# Minibinder design against a DUF86 domain-containing protein

The target is a DUF86 domain-containing protein: MYGIDFERIEEQLAYLRTCLNVLDDVIPLESEPAQFAAARALHVAIECVTDIGNALIDGFFMRDPGSYEDIVEILKDENVLPEEEGEQIKRLVECRRKLVVQYTDVDKKELERLTTLADALKPFSRRIGEYLKQELGENVPPFDI

Starting binder: QEIEPTPEIVALVREVREERYRRFREAGFPAGSGVSKLPPEAREEDRRLRMRAYEEILYRAAQ

A model of the two together, with the target as the first chain:
């Protein structure tokens, strides 16, 4: 709420959807170009989720996160995400460092595993929209997502 | 409209967050428990605290 940039959240939710569409399009990851696309889409999906999470944490007086994974834990504690989805998303977010820093260690099998975890992000836009409507009611601009 | 984070607004945000988590602890939910553990009435009280704080921030930002 305080300092929430709804337009930015909407942009990031739309881009998250693009990432998920790319992942669906490139499985079963049989070529190097498909694997590169999956790695990029997974990384950016994680960035969208954690950026939106930080915006909600700041705007709704939530506790400060101690790590990227803790952002997702806070969203579970605040009823933004259901427990099962939150756990799968947290496991995906735990792999951010691999995708960004240890990228030479990420092979086809790991990308396939991460792509499966990313299925938990398919309802994410709906979860964010439901939370904002629940907390703000008529004060939320409609999301076109 | 974006709100500039003046020292007064930053302090108010911190005070509201501290009050939220003090209430969670008093209800028997120590740090990390959050809204998911509260009964419905306490969840609504928490939401009202945050909405009143937001209205106060908007009021101060407009002065």
């Amino acid at each position: 709420m305080y300092g929430i940039d709804f337009e930015r959240i909407e942009e990031q939710l739309a881009y998250l959807r693009t990432c998920l569409n790319v992942l669906d399009d490139v499985i079963p990851l049989e070529s190097e170009p498909a694997q590169f696309a999956a790695a990029r889409a997974l990384h950016v999906a994680i960035e969208c989720v954690t950026d939106i999470g930080n915006a909600l944490i700041d705007g709704f007086f939530m506790r400060d996160p101690g790590s990227y994974e803790d952002i997702v834990e806070i969203l579970k504690d605040e009823n933004v995400l259901p427990e099962e989805e939150g756990e799968q998303i947290k496991r995906l977010v735990e792999c951010r460092r691999k995708l960004v820093v240890q990228y030479t260690d990420v092979d086809k099998k790991e990308l396939e595993r991460l792509t499966t975890l990313a299925d938990a992000l398919k309802p994410f836009s709906r979860r964010i929209g439901e939370y904002l409507k629940q907390e703000l009611g008529e004060n939320v601009p409609p999301f076109d997502i | 409209q974006e709100i500039e984070p003046t020292p007064e607004i930053v302090a108010l945000v911190r005070e509201v967050r501290e009050e939220r988590y003090r209430r969670f602890r008093e209800a028997g939910f120590p740090a990390g428990s959050g809204v998911s553990k509260l009964p419905p009435e306490a969840r609504e009280e928490d939401r009202r605290l945050r909405m009143r704080a937001y209205e106060e921030i908007l009021y101060r930002a407009a002065q």

Every structure and binding outcome here is a computer prediction, not a measurement.

## Round 1

R20→F, S36→E and A53→G together rank far worse than the starting design, which remains the parent. In the parent, binder R20 hydrogen-bonds to the backbone of target F61 and forms a salt bridge with target E78. Phenylalanine's side chain can do neither. Glutamate at binder position 36 may also be repelled by target D77, but the variant has no reliable pose to check this against.

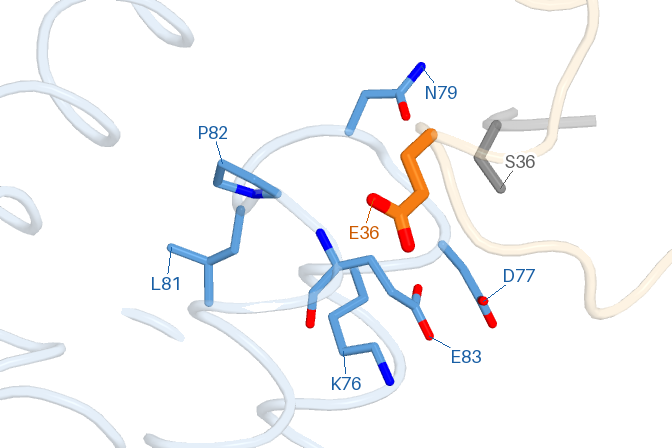
S36→E overlaid on the parent's pose near target K76, D77 and N79, with the old side chain gray, the new one orange and target residues blue. Only one of the repeated predictions is pictured each time, with dashes for its possible hydrogen bonds; the description keeps to bonds found in a majority of the models.

## Round 2

With Y21→R, G32→F and V35→L, the design ranks far worse, and its placement is uncertain. The parent's Y21 lies against target M62 and R63 and hydrogen-bonds to E78 and the R63 backbone. Arginine would put positive charge beside target R63, while phenylalanine might crowd the binder's loop.

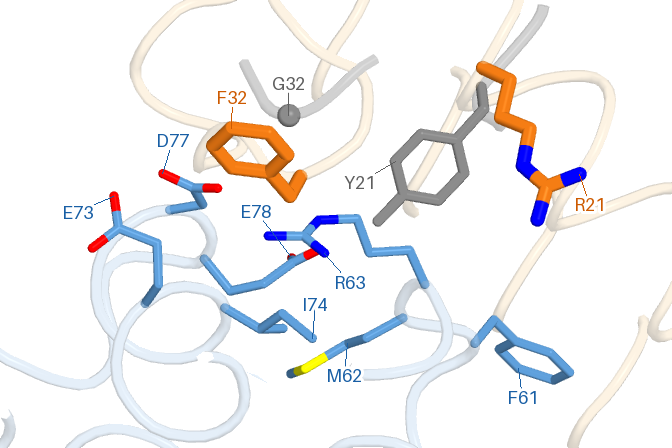
Y21→R and G32→F overlaid near target M62, R63, D77 and E78.

## Round 3

The pair S33→R and S36→T ranks worse. In the parent's loop, S33 only grazes target D77, while S36 rests against it and shares a backbone hydrogen bond. Threonine's branched side chain could disturb that fit, though no dependable pose confirms this.

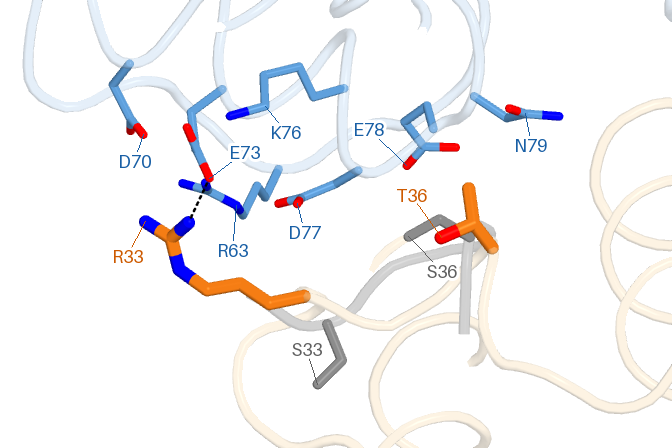
S33→R and S36→T near target R63, D77 and E78.

## Round 4

E2→S with A53→G ranks better and becomes the parent. Binder E2, in the N-terminal loop, sat near the like charge of target D5. Serine removes that charge and hydrogen-bonds to the backbone of target I4, and binder I3 gains a backbone bond with target G3.

In the binder's second helix, G53 gives up most of alanine's contact with target F61, while Y54 gains packing against target F60 and F61. Binder R50 loses its bond to target Y131, and binder I57 leaves target Y2. Relief of repulsion plausibly helps, but neither substitution is tested alone.

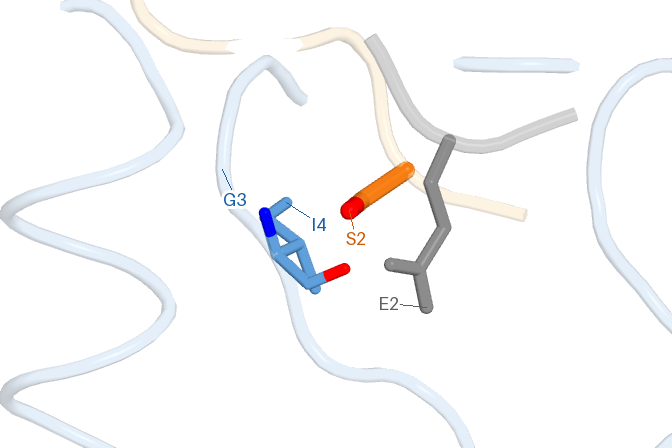
E2→S beside target G3 and I4, with the old binder laid onto the new pose.

## Round 5

Combining V10→F and Y21→V gives a design that ranks worse. In the binder's first helix, F10 packs against target Y2, which valine hardly reached. However, V21 keeps none of tyrosine's contacts with target M62, R63 and E78, and the N-terminal hydrogen bonds from round 4 disappear. These losses seem to outweigh the gains, which include a salt bridge from binder R17 to target D58.

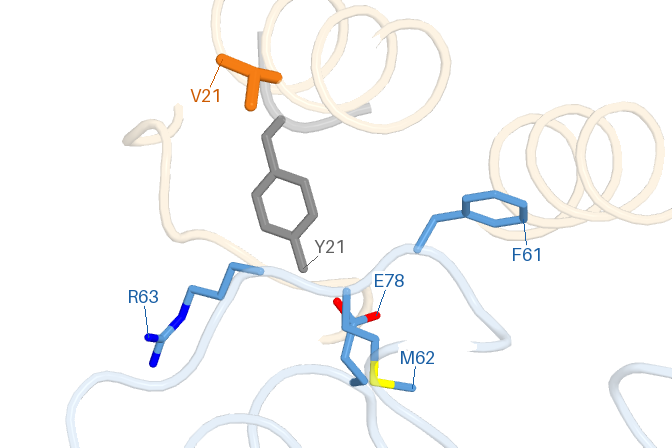
Y21→V near target F61, M62, R63 and E78.

## Round 6

V16→Y and R20→N rank far worse, leaving no trustworthy pose. Both positions face target F61 from the first helix. Tyrosine may be too large for valine's place, and asparagine is probably too short, besides being uncharged, to replace arginine at target E78.

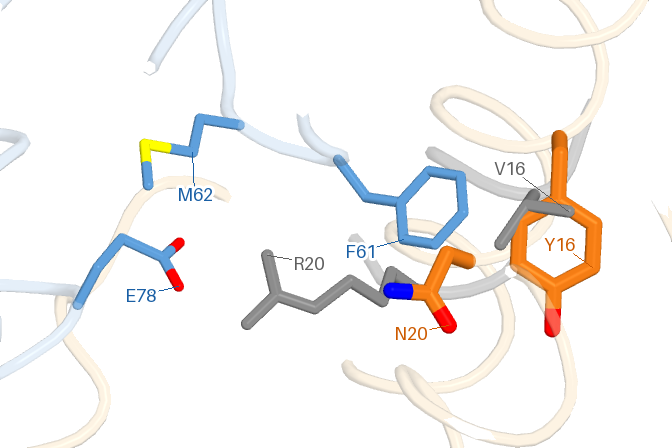
V16→Y and R20→N overlaid near target F61, M62 and E78.

## Round 7

The variant carrying R20→K, Y21→E and V35→L ranks far worse and cannot be placed reliably. Lysine keeps the charge but lacks arginine's broad array of hydrogen-bond donors. Glutamate puts an acid where binder Y21 bonded to target E78. The parent's V35 meets target D77 through its backbone, so leucine's effect is harder to judge.

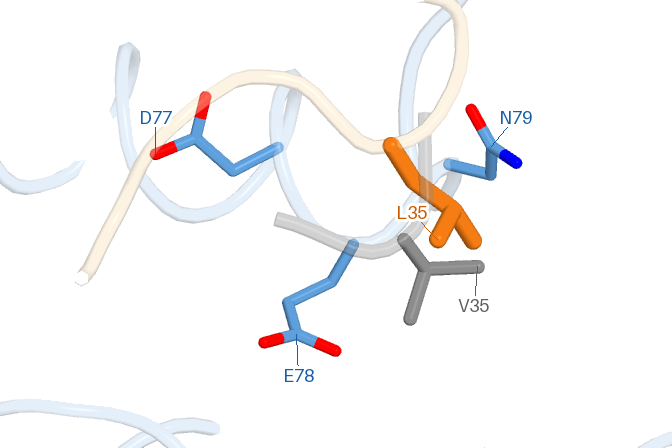
V35→L overlaid near target D77, E78 and N79.

## Round 8

R20→A plus R50→Q ranks far worse. The parent's R20 and R50 both touch target F61 and form salt bridges with target E78 and E135, respectively. Neutral replacements cannot keep those bridges, which may be why no convincing complex emerges.

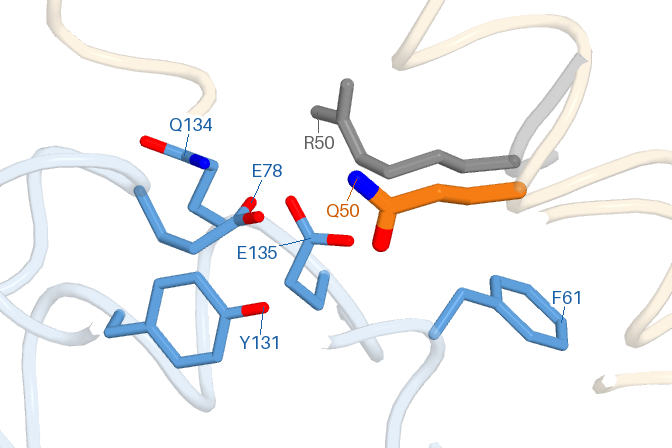
R50→Q overlaid near target F61, Y131 and E135.

## Round 9

After S2→E, G32→D and G53→A, the design ranks worse. Binder D32 gains packing and a backbone hydrogen bond with target R63, and binder A53 again meets target F61. Yet the backbone of target G3 and I4 loses its bonds to the binder. Since this variant undoes round 4, the reversal could explain the decline without D32 being harmful.

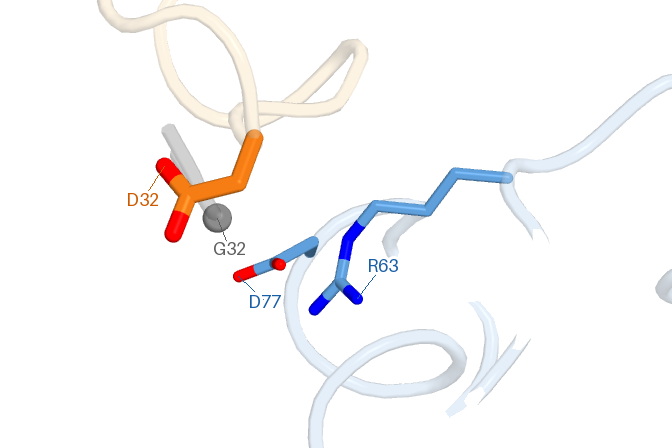
G32→D beside target R63 and D77.

## Round 10

I9→M and G32→V together rank far worse, with no clear binding mode. The parent's I9 sits against target Y2, and its G32 brushes target R63 and D77. Methionine may fit the aromatic ring less snugly, or valine may strain a loop shape that glycine allows.

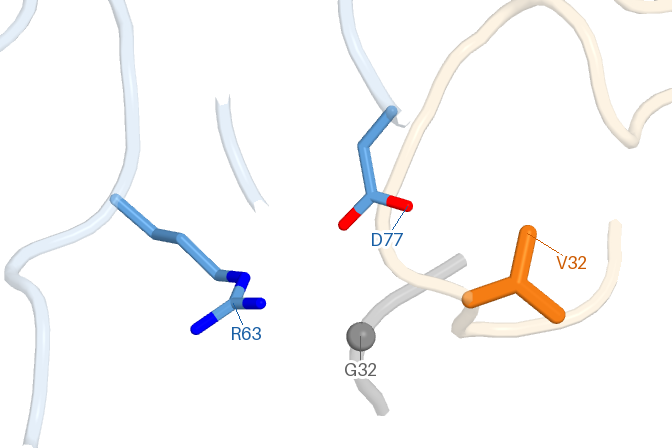
G32→V overlaid near target R63 and D77.

## Round 11

With R17→H and R20→V, the binder ranks far worse. These first-helix arginines pair with target D64 and E78 in the parent. Histidine is shorter and mostly neutral, and valine is nonpolar, so both bridges are probably lost, although the pose is unresolved.

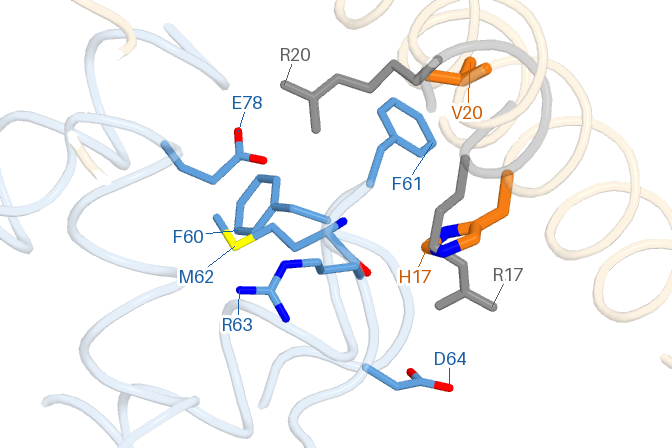
R17→H and R20→V overlaid near target F61, D64 and E78.

## Round 12

The combination of R20→I and Y21→Q ranks far worse and yields no credible pose. Both parent residues bond to target E78 and to the backbone of the target's F61–R63 loop. Isoleucine offers no polar group, and glutamine lacks tyrosine's ring for packing, so either could contribute.

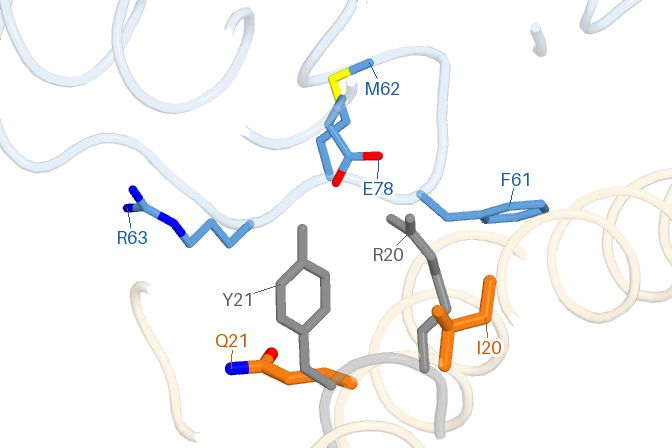
R20→I and Y21→Q overlaid near target F61, R63 and E78.

## Round 13

I9→T, R20→V and Y54→M rank far worse. The parent's Y54 lies among target M1, F60 and F61 and hydrogen-bonds to E135, a bond methionine cannot supply. Threonine offers target Y2 less hydrophobic surface, and binder R20 is lost again. Without a reliable pose, the cause stays open.

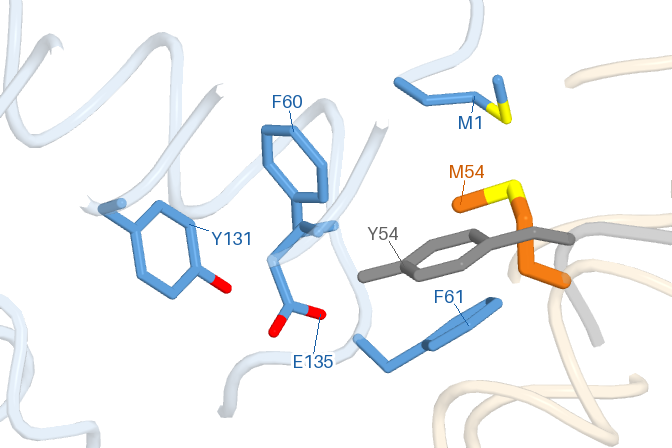
Y54→M overlaid near target M1, F60, F61 and E135.

## Round 14

A variant with P5→I, E18→R and G32→F ranks far worse, and its position on the target is unclear. The parent's P5 rests on target Y2, while its E18 makes no lasting contact. Phenylalanine or valine at binder position 32 also accompanies large drops in rounds 2 and 10, suggesting that hydrophobic bulk suits this loop poorly.

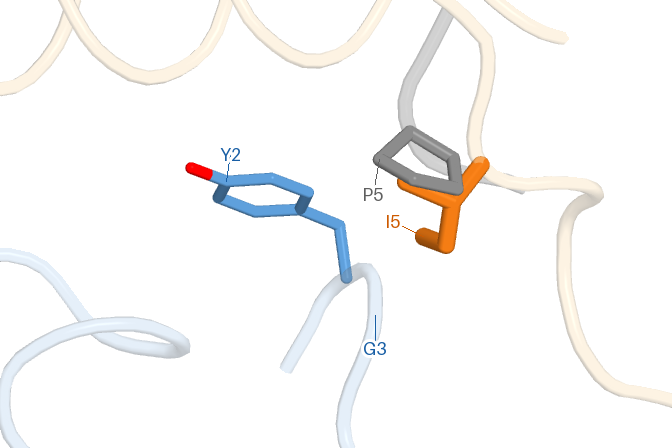
P5→I overlaid near target Y2 and G3.

## Round 15

Together, V13→L, V16→L and R17→Y rank far worse. Both parent valines pack against target F61, with V13 also reaching target Y2, so leucines may overfill the space. Tyrosine cannot keep the salt bridge to target D64. The modelled pose is too doubtful to separate these explanations.

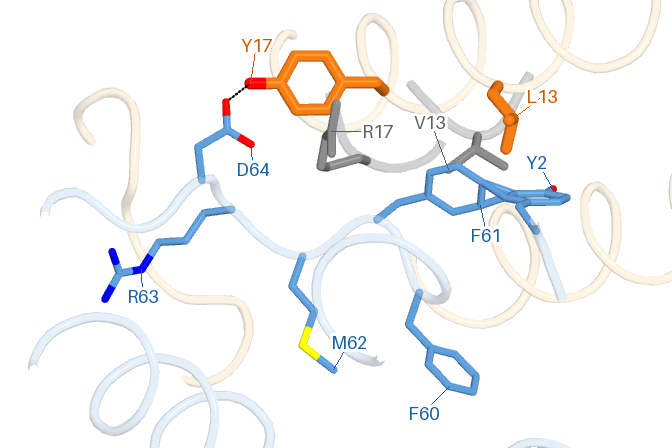
V13→L and R17→Y near target Y2, F61 and D64.

## Round 16

P5→F with R20→V ranks far worse and gives no settled pose. Phenylalanine changes the shape that meets target Y2, but the earlier rounds make the loss of binder R20's bonds to target F61 and E78 the likelier cause.

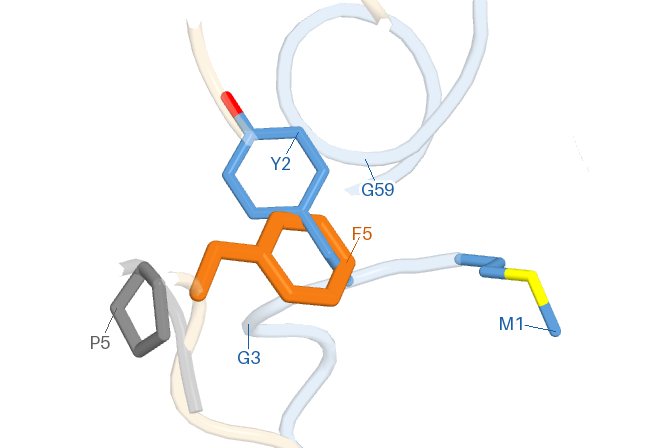
P5→F overlaid near target M1, Y2 and G3.

## Round 17

Carrying R17→Y, R20→Y and K37→R, the design ranks far worse and cannot be positioned with confidence. Binder K37 has no stable target contact in the parent. Suspicion therefore falls on the tyrosines, which remove the positive charges facing target D64 and E78.

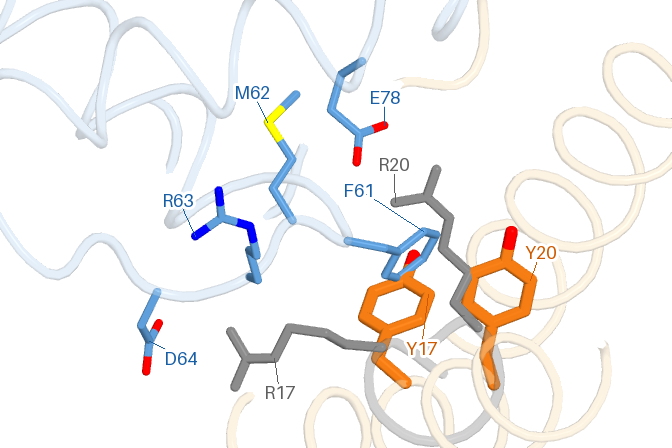
R17→Y and R20→Y overlaid near target F61, D64 and E78.

## Round 18

R17→K and R20→K rank far worse, with no dependable pose. The charges facing target D64 and E78 are preserved, so charge alone appears insufficient. At least one position probably needs arginine's reach or hydrogen-bonding geometry.

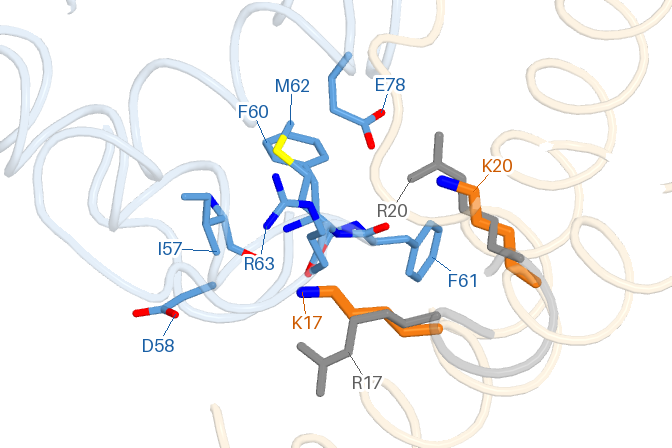
R17→K and R20→K overlaid near target F61, M62 and E78.

## Round 19

With I3→V, P5→A and R17→K, the design ranks far better and becomes the parent. Binder K17 keeps the salt bridge to target D64 and the packing against F61, and now hydrogen-bonds to the M62 backbone. This points to R20→K as the likely problem in round 18.

Binder V3 and A5 both still touch target Y2, but the backbone pairing shifts: V3 bonds to target Y2 instead of G3, and binder Q1 bonds to target I4. Binder V35 gains a bond to target E78, while binder Y21 loses its contacts with target M62 and R63. The rearranged N-terminus may account for much of the gain, though no substitution is isolated.

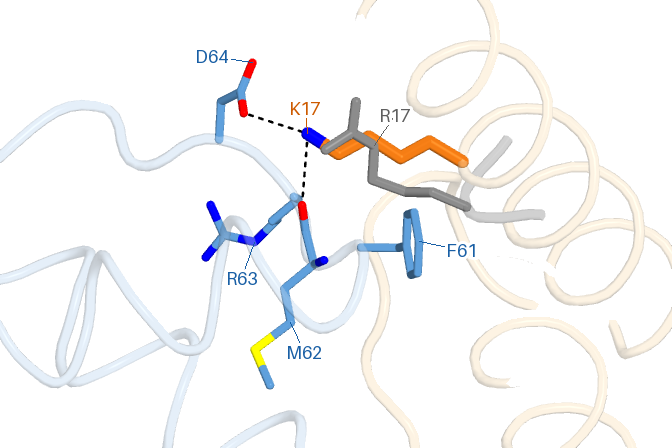
R17→K near target F61, M62, R63 and D64.

## What the predictions favor

The best design comes from round 19 and ranks far better than the start, with a confidently predicted interface. It carries E2→S, I3→V, P5→A, R17→K and A53→G.

Final binder: QSVEATPEIVALVREVKEERYRRFREAGFPAGSGVSKLPPEAREEDRRLRMRGYEEILYRAAQ

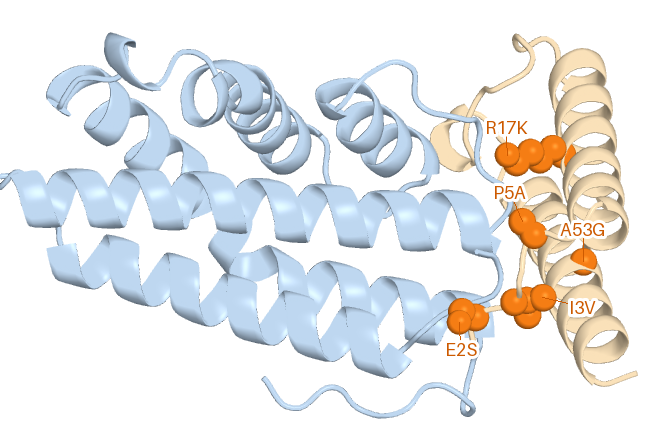
The final complex, with the target pale blue, the binder pale orange and side chains that differ from the start as orange spheres.

The predictions favor a hydrophobic face over target Y2 and F61, supplied by binder I9, V13, V16 and I57, with M51 and Y54 packing nearby. Positive side chains surround it: lysine or arginine at 17 for target D64, R20 for target E78, and R50 for target E135. Arginine at 20 has the strongest support, since every variant replacing it ranks far worse, although each also carries other substitutions.

The binder's loops contribute backbone hydrogen bonds, from the N-terminus to target Y2 and I4, and from V35 and S36 to target D77. The favored N-terminus has small, neutral residues at 2, 3 and 5. With the caution that substitutions always come in groups, the predictions argue against an acid at binder position 2, larger side chains at 13 and 16, neutral residues at 17, hydrophobic bulk at 32, and replacing R20, even with lysine. They also favor keeping Y21, although its contacts in the final complex do not explain why.